How does a nanobody hold a surface that offers it mostly charges, small side chains and exposed backbone? That is the problem posed by this site on the winged helix-turn-helix transcription repressor HrcA DNA-binding domain-containing protein from Haloarculaceae. Polar groups here are well served by water, so any contact must repay the cost of displacing it. Every structure and outcome below is computed, and none rests on a binding measurement.

The target sequence: MSPSPHSVLVTIVERTRETGEAVTAREIALAIDASEAALDEPIDALCACDLLEATARGYRPTVTAHELLALDVDFEDVLVVDVVEE

The starting nanobody: QVQLQESGGGLVQAGGSLRLSCTTSGLTSRISILSWFRQAPGEEREFVGAIAYSSDDTDYADSVKGRFTISRDNAKNTFYLQMNSLKTEDTAVYYCAAGRGAGSRDAEDYDYWGQGTQVTVSS

Modelled complex:
């Protein structure tokens, strides 16, 4: 039962907005009641699509992620497209 | 196979500077954080600082902030710890480490380790 990349991203955006800080995989796992191992694939996908950035302090949403969520586009269409640039 | 190897340790006077290098090979796409730890005799390994593999974002322990800088040279598969204004308290074996899971300062969260390089700061 892997959490969806969309639910992971929304969780990170919400917690980053509340705290102003990057979010660790442990914090995400606790927030969505999943194991850290279950987060490996959704986090990798979000990073590959330029929706998350791994920082020394945790993960945070990119400008692209904020723009995507603000535009109310179909999230699944974004995830099927290969990342072309960084 | 992931391998890490430290170099650059040695004896230096207090107030001096030293640069450590960590040469990496075989890093997988899942490695997101490269870190330095240190261990003084009779103590546990202590987090020194980390650099995010993809973004060069850094984080440092309070005890070294402003004195130590981590950087990378991707062409050489090497990352560095520049240590300035060294104190006798900085004497330790320094280890480089690699792992996944951005933001961790716990040694347990790092999967790959070098053998360590001794840094001795004399008064």
């Amino acid at each position: 039962m892997s959490p969806s990349p969309h639910s992971v991203l929304v969780t990170i955006v919400e917690r980053t907005r509340e705290t102003g800080e990057a979010v660790t995989a442990r914090e995400i796992a606790l927030a969505i009641d999943a194991s850290e191992a279950a987060l490996d694939e959704p986090i990798d996908a979000l990073c590959a699509c330029d929706l998350l950035e791994a920082t020394a302090r945790g993960y945070r949403p990119t400008v692209t992620a904020h723009e995507l969520l603000a535009l109310d586009v179909d999230f699944e269409d974004v995830l099927v497209v290969d990342v072309v640039e960084e | 196979q992931v391998q890490l190897q430290e170099s650059g340790g040695g004896l230096v006077q207090a107030g001096g500077s030293l640069r450590l290098s960590c040469t990496t090979s075989g890093l997988t796409s899942r490695i997101s954080i490269l870190s330095w730890f240190r261990q003084a005799p009779g103590e546990e390994r202590e987090f020194v600082g980390a650099i995010a593999y993809s973004s060069d974002d850094t984080d440092y322990a309070d005890s070294v902030k402003g004195r130590f800088t981590i950087s990378r040279d991707n062409a050489k598969n090497t990352f560095y710890l520049q240590m300035n204004s060294l104190k006798t308290e900085d004497t330790a074996v320094y280890y480089c480490a690699a792992g996944r899971g951005a933001g961790s300062r716990d040694a347990e969260d790092y999967d790959y380790w070098g053998q360590g390089t001794q840094v001795t700061v004399s008064s």

Numbering runs sequentially along each chain and follows no antibody scheme. The site includes an acidic helical face (Glu36, Asp40, Asp44) and a turn, Ala56 and Arg57, between two strands. In the nanobody, Arg30 of CDR1 and Arg100 of CDR3 pair with the acids, while CDR2 and Ala102 and Gly103 of CDR3 gather around the turn. Each variant is made from, and compared with, the best design so far, called the parent.

R100L replaces the CDR3 arginine that lies against target Asp40 and forms a salt bridge with it. The mutation is expected to leave binding about as it is. Leu100 finds no lasting partner, binder Arg30 loses its bridge to target Asp44, and binder Asp57 comes away from target Thr55. In exchange, binder Ile33 meets target Ala56, and binder Gly103 gains a backbone hydrogen bond with Thr55. Gains and losses may cancel, and the parent stays.

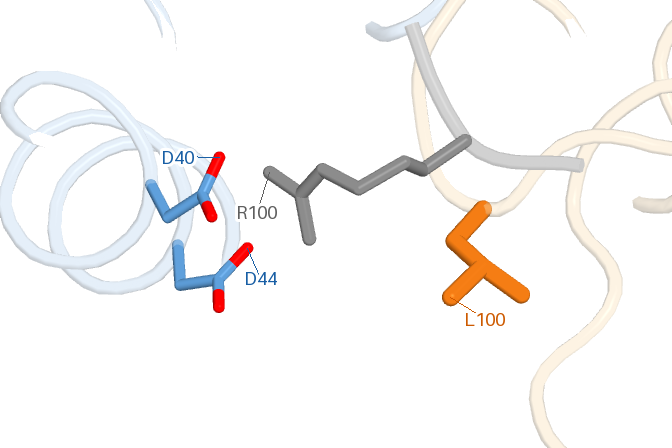
R100L near target Asp40 and Asp44, with the old side chain in gray, the new one in orange and target residues in blue. Dashes in these pictures mark polar contacts in a single prediction; some don't hold up in repeat predictions, and the text doesn't count them.

A102L+G103K alters two CDR3 neighbors: Ala102 rests against target Ala54, Gly58 and Tyr59, and Gly103 shares a backbone hydrogen bond with target Ala56. With this pair, the binder is predicted to grip the target far worse. No reliable pose emerges. Two long side chains may crowd the turn, though neither can be blamed individually, and both are dropped.

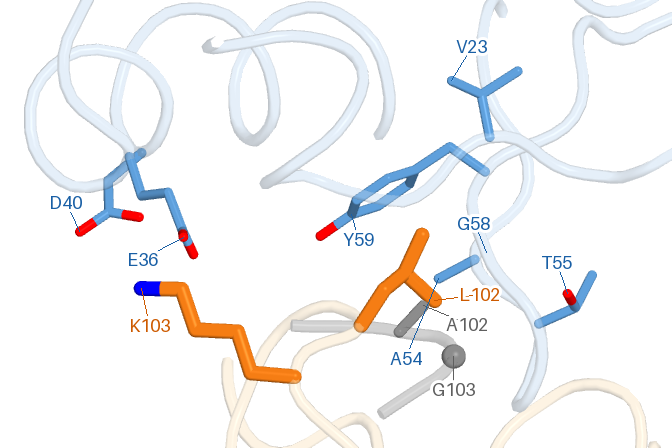
A102L+G103K with target residues including Ala54, Thr55, Gly58 and Tyr59.

G101D puts an acid in place of a CDR3 glycine that only grazes target Tyr59. The short version: better predicted binding. Asp101 sits near the like charges of target Glu36 and Asp40, binder Ile33 gains contact with target Ala56, and binder Arg100 no longer packs against Asp40. These contacts do not readily explain the gain, although replacing a flexible glycine may steady the loop. This variant becomes the parent.

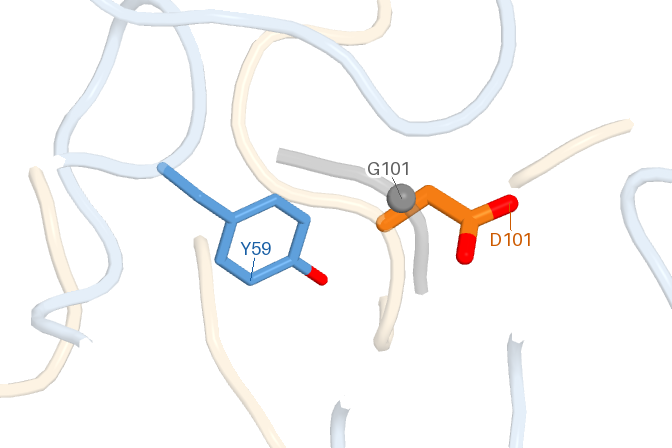
G101D beside target Tyr59.

A52D changes a CDR2 alanine whose methyl group lies against target Thr55. It is expected to weaken binding greatly. The variant cannot be placed on the target with confidence, perhaps because a carboxylate would have to shed water in a tight space with no positive partner. Ala52 stays.

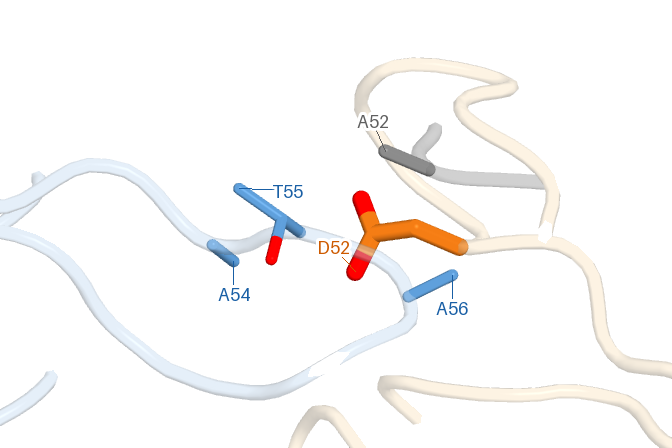
A52D with target Ala54, Thr55 and Ala56.

D57K reverses the charge of a CDR2 aspartate that hydrogen bonds to the backbone of target Ala56. With D57K, the modelled grip is far worse, and the pose is uncertain. Aspartate can accept a hydrogen bond from a backbone NH, whereas the lysine side chain can only donate, which may account for the loss. The parent is kept.

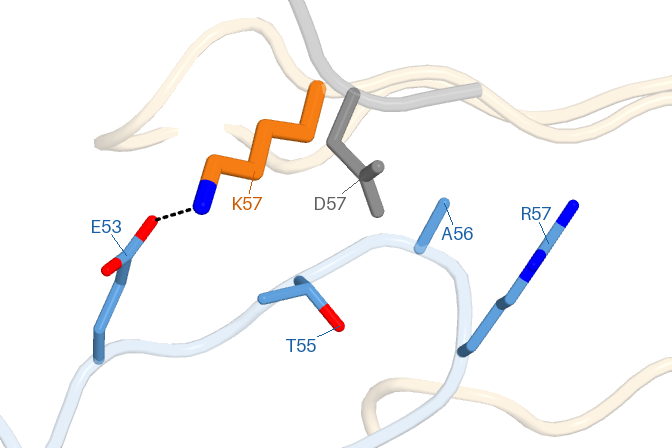
D57K with target Glu53, Thr55, Ala56 and Arg57.

A102D mutates the CDR3 alanine that touches target Ala54, Gly58 and Tyr59 and, in this parent, also hydrogen bonds to Tyr59 through its own backbone. In short, the prediction is much worse binding. No dependable complex forms, plausibly because a larger, charged group suits the methyl's niche poorly. The mutation is discarded.

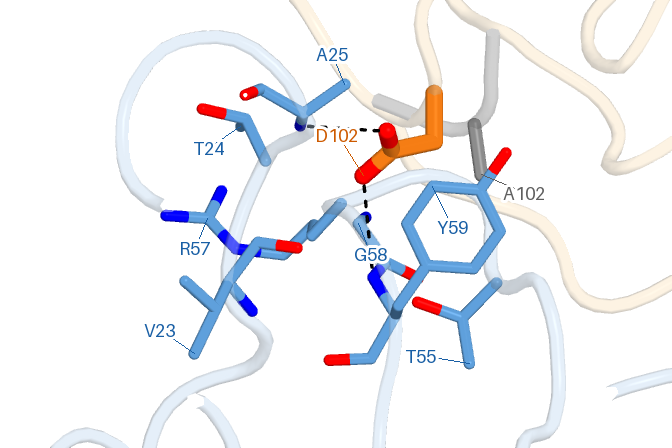
A102D with target residues including Thr55, Gly58 and Tyr59.

A102Q gives the same alanine, nestled against target Ala54, Gly58 and Tyr59, a longer but neutral side chain. This is expected to weaken binding sharply, again with no trustworthy pose. Since glutamine carries no charge, size looks like the difficulty it shares with aspartate. The parent is unchanged.

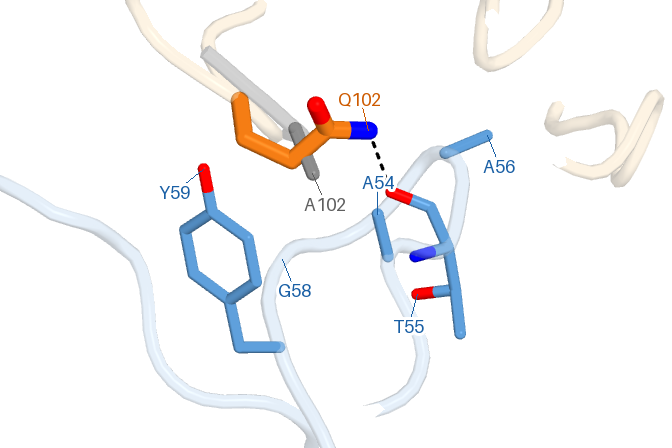
A102Q with target residues including Ala54, Gly58 and Tyr59.

D57L swaps the CDR2 aspartate bonded to the backbone of target Ala56 for a hydrocarbon of similar shape. With D57L, the binder is predicted to hold the target far less well, and its position is unresolved. Leucine, like lysine, has no side-chain acceptor, suggesting that the hydrogen bond matters and shape alone is insufficient. Asp57 is retained.

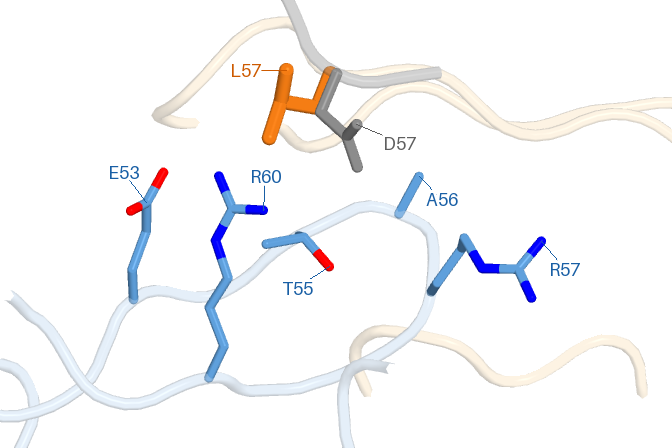
D57L with target residues including Thr55, Ala56 and Arg57.

A102T adds a methyl and a hydroxyl to the CDR3 alanine facing target Ala54, Gly58 and Tyr59. The computed verdict: likely worse binding. Thr102 keeps those neighbors, also touches target Thr55 and hydrogen bonds to its backbone, but the backbone of binder Arg100 loses a hydrogen bond to Tyr59. Even modest extra bulk seems to shift the loop, so a new local contact can carry a cost nearby. Alanine stays.

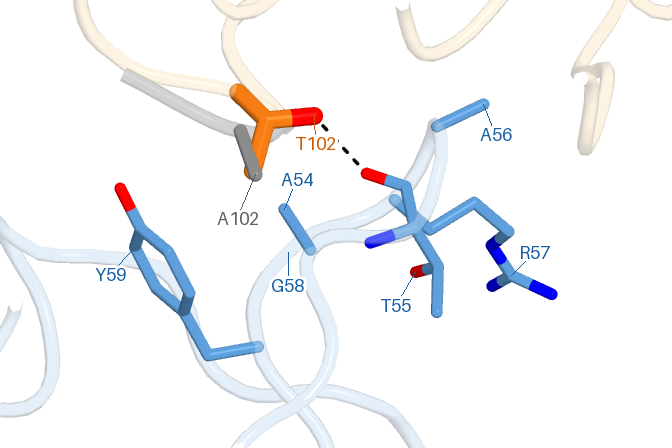
A102T against the target stretch from Ala54 to Tyr59.

A50P+T58R changes two CDR2 residues at the fringe of the interface: Ala50 brushes target Ala56, and Thr58 brushes target Ala56 and Arg57. The pair is expected to weaken binding greatly, and no convincing pose is found. Proline could distort the binder's strand, or the new arginine could repel Arg57, but the two effects cannot be separated here. Neither mutation is kept.

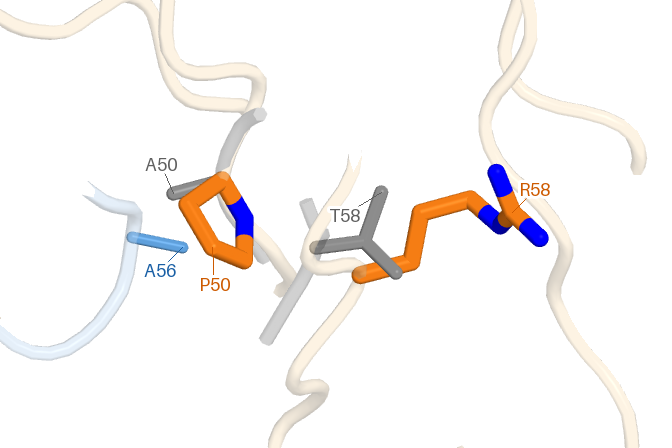
A50P+T58R near target Ala56.

D59Y+G103D replaces a CDR2 aspartate that lies against target Ala56 and forms a salt bridge with Arg57, along with the CDR3 glycine that now skims target Thr24 and Thr55 through Gly58. With both mutations, the predicted grip is far worse. There is no firm pose to inspect, and the missing salt bridge or crowding at the turn could each be responsible. The parent stands.

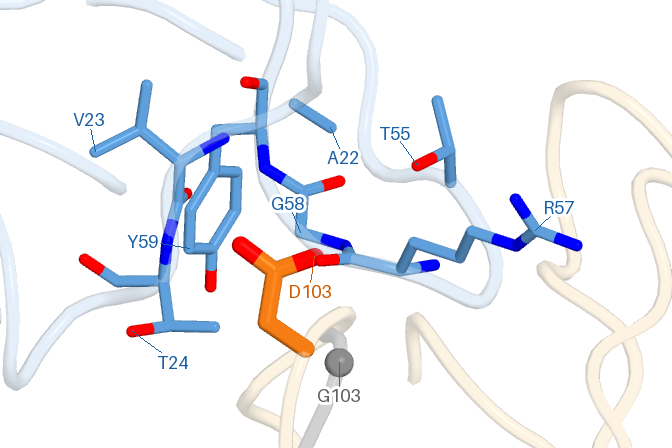
G103D laid onto the parent's pose, with target residues including Thr24, Thr55, Arg57 and Gly58.

R30Y+D57Y puts tyrosines in place of CDR1 Arg30, which touches and pairs with target Asp44, and CDR2 Asp57, which bonds to the backbone of target Ala56. The short version: much worse predicted binding, with no settled pose. The single mutations at Asp57 suggest that its loss could suffice, so little can be inferred about Arg30. Both original residues stay.

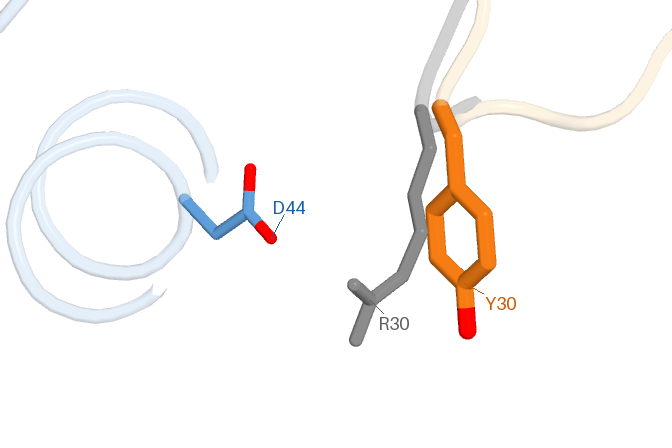
R30Y laid onto the parent's pose, beside target Asp44.

S104Y enlarges a CDR3 serine that has no consistent contact with the target. It is expected to improve binding. Tyr104 lies against target Thr24 and Arg26 and hydrogen bonds to the Arg26 backbone. Elsewhere, binder Ser55 gains contact with target Glu53 and a hydrogen bond to the backbone of target Ala54, while target Tyr59 trades its bond to the binder's Arg100 backbone for one to Asp101. The ring probably helps by reaching surface that serine cannot. This variant, which also carries G101D, becomes the parent.

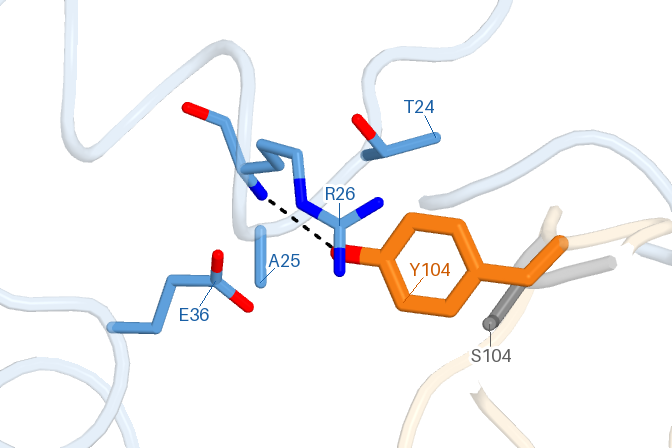
S104Y with target Thr24, Ala25, Arg26 and Glu36.

A52I places a branched hydrocarbon where the CDR2 alanine meets target Thr55. With A52I, the binder is computed to grip far worse and has no reliable placement. An acidic and a hydrophobic replacement have now both fared badly, which points to limited room. Alanine is kept.

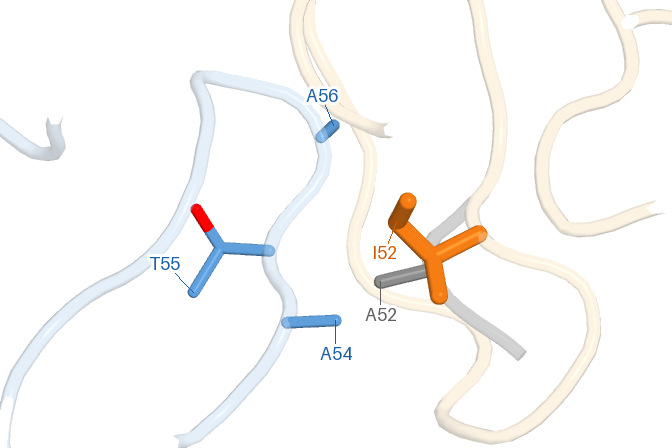
A52I with target Ala54, Thr55 and Ala56.

S32V+D57N changes a CDR1 serine in faint contact with target Ala54 and Tyr59, and the CDR2 aspartate that here touches target Thr55 and bonds to the Ala56 backbone. In brief, much worse binding is predicted, and the pose is unclear. Asparagine can still accept a hydrogen bond, so the full carboxylate may matter, but valine might equally be too bulky at position 32. The pair is set aside.

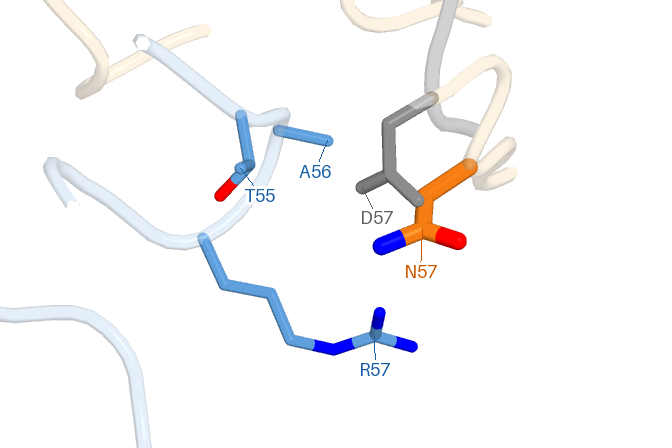
D57N with target Thr55, Ala56 and Arg57.

G103Y adds an aromatic ring to the CDR3 glycine that passes lightly over target Thr24 and Thr55 through Gly58. It is expected to weaken binding severely, leaving no credible pose. Glycine's light contacts may reflect a backbone so close to the target that a side chain has no room, or a bend that other residues adopt poorly. Gly103 stays.

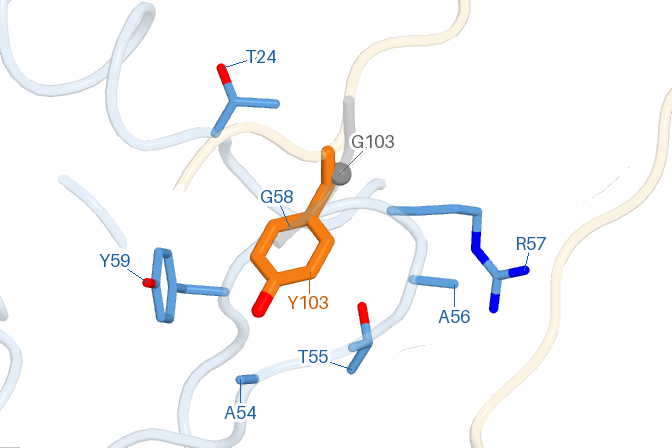
G103Y with target Thr24 and the stretch from Ala54 to Tyr59.

S32A+S55I replaces two serines: Ser32 of CDR1 grazes target Ala54 and Tyr59, while Ser55 of CDR2 touches target Glu53 and hydrogen bonds to the Ala54 backbone. With this pair, the binder is predicted to grip the target better. Ala32 keeps the same faint contacts. Ile55 gives up the serine's interactions to rest on target Thr55, which binder Asp57 no longer packs against. Nonpolar contact with the threonine may outweigh the lost hydrogen bond, but neither mutation is tested alone. Both pass into the new parent.

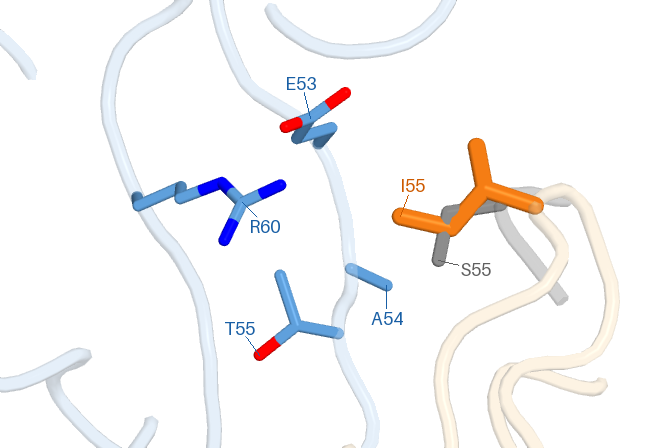
S55I with target Glu53, Ala54, Thr55 and Arg60.

T58G removes the side chain of a CDR2 threonine that makes only glancing contact with target Ala56 and Arg57. The computed verdict: likely much worse binding. The Gly58 backbone hydrogen bonds to Arg57, but binder Tyr104 loses a hydrogen bond that it makes to target Glu36 in the parent. These changes hardly explain so large a drop; threonine may help hold the binder's strand in shape. The parent is kept.

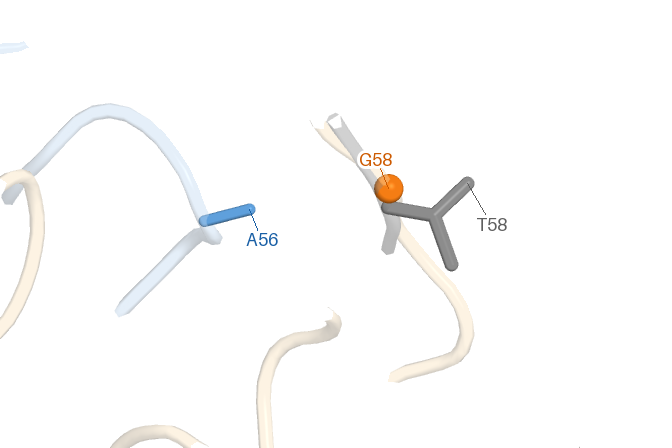
T58G near target Ala56.

The best design overall is S32A+S55I+G101D+S104Y. It is predicted to bind far better than the starting nanobody, although confidence in its modelled interface is only moderate.

Its sequence: QVQLQESGGGLVQAGGSLRLSCTTSGLTSRIAILSWFRQAPGEEREFVGAIAYSIDDTDYADSVKGRFTISRDNAKNTFYLQMNSLKTEDTAVYYCAAGRDAGYRDAEDYDYWGQGTQVTVSS

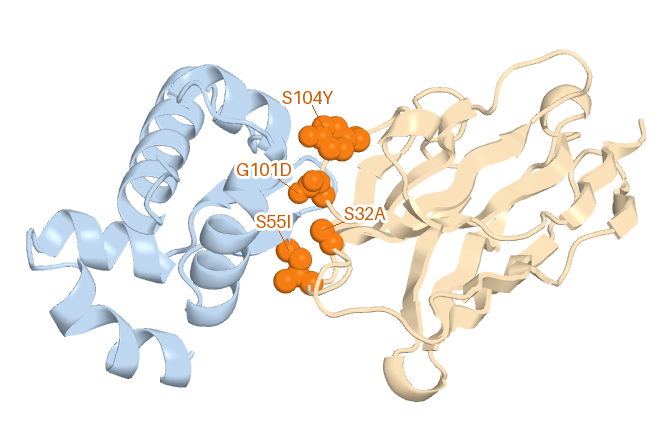
The whole final complex, with the target in pale blue, the binder in pale orange and the side chains that differ from the start as orange spheres.

The predictions favor a binder that fits closely around the target's turn and strands, from Ala54 to Tyr59. That means small residues at binder positions 52, 102 and 103, and an aspartate at 57 to bond with the target backbone. Around this core, the best design sets Ile33 on target Ala56 and Ile55 on target Thr55, the latter favored in company with Ala32. Bulk is rewarded at the edge, where binder Tyr104 reaches target Thr24, Arg26 and Glu36.

Charges mostly meet their opposites: binder Arg30 and Arg100 face the acidic helix, Asp59 pairs with target Arg57, and Asp109 with target Arg26. Charge matching is an incomplete guide, however, since Arg100 can become leucine at little predicted cost, and Asp101, bonded to target Tyr59, is favored despite its acidic neighbors. The predictions argue against enlarging the small core residues, replacing Asp57, or stripping Thr58 down to glycine, however little that threonine appears to touch.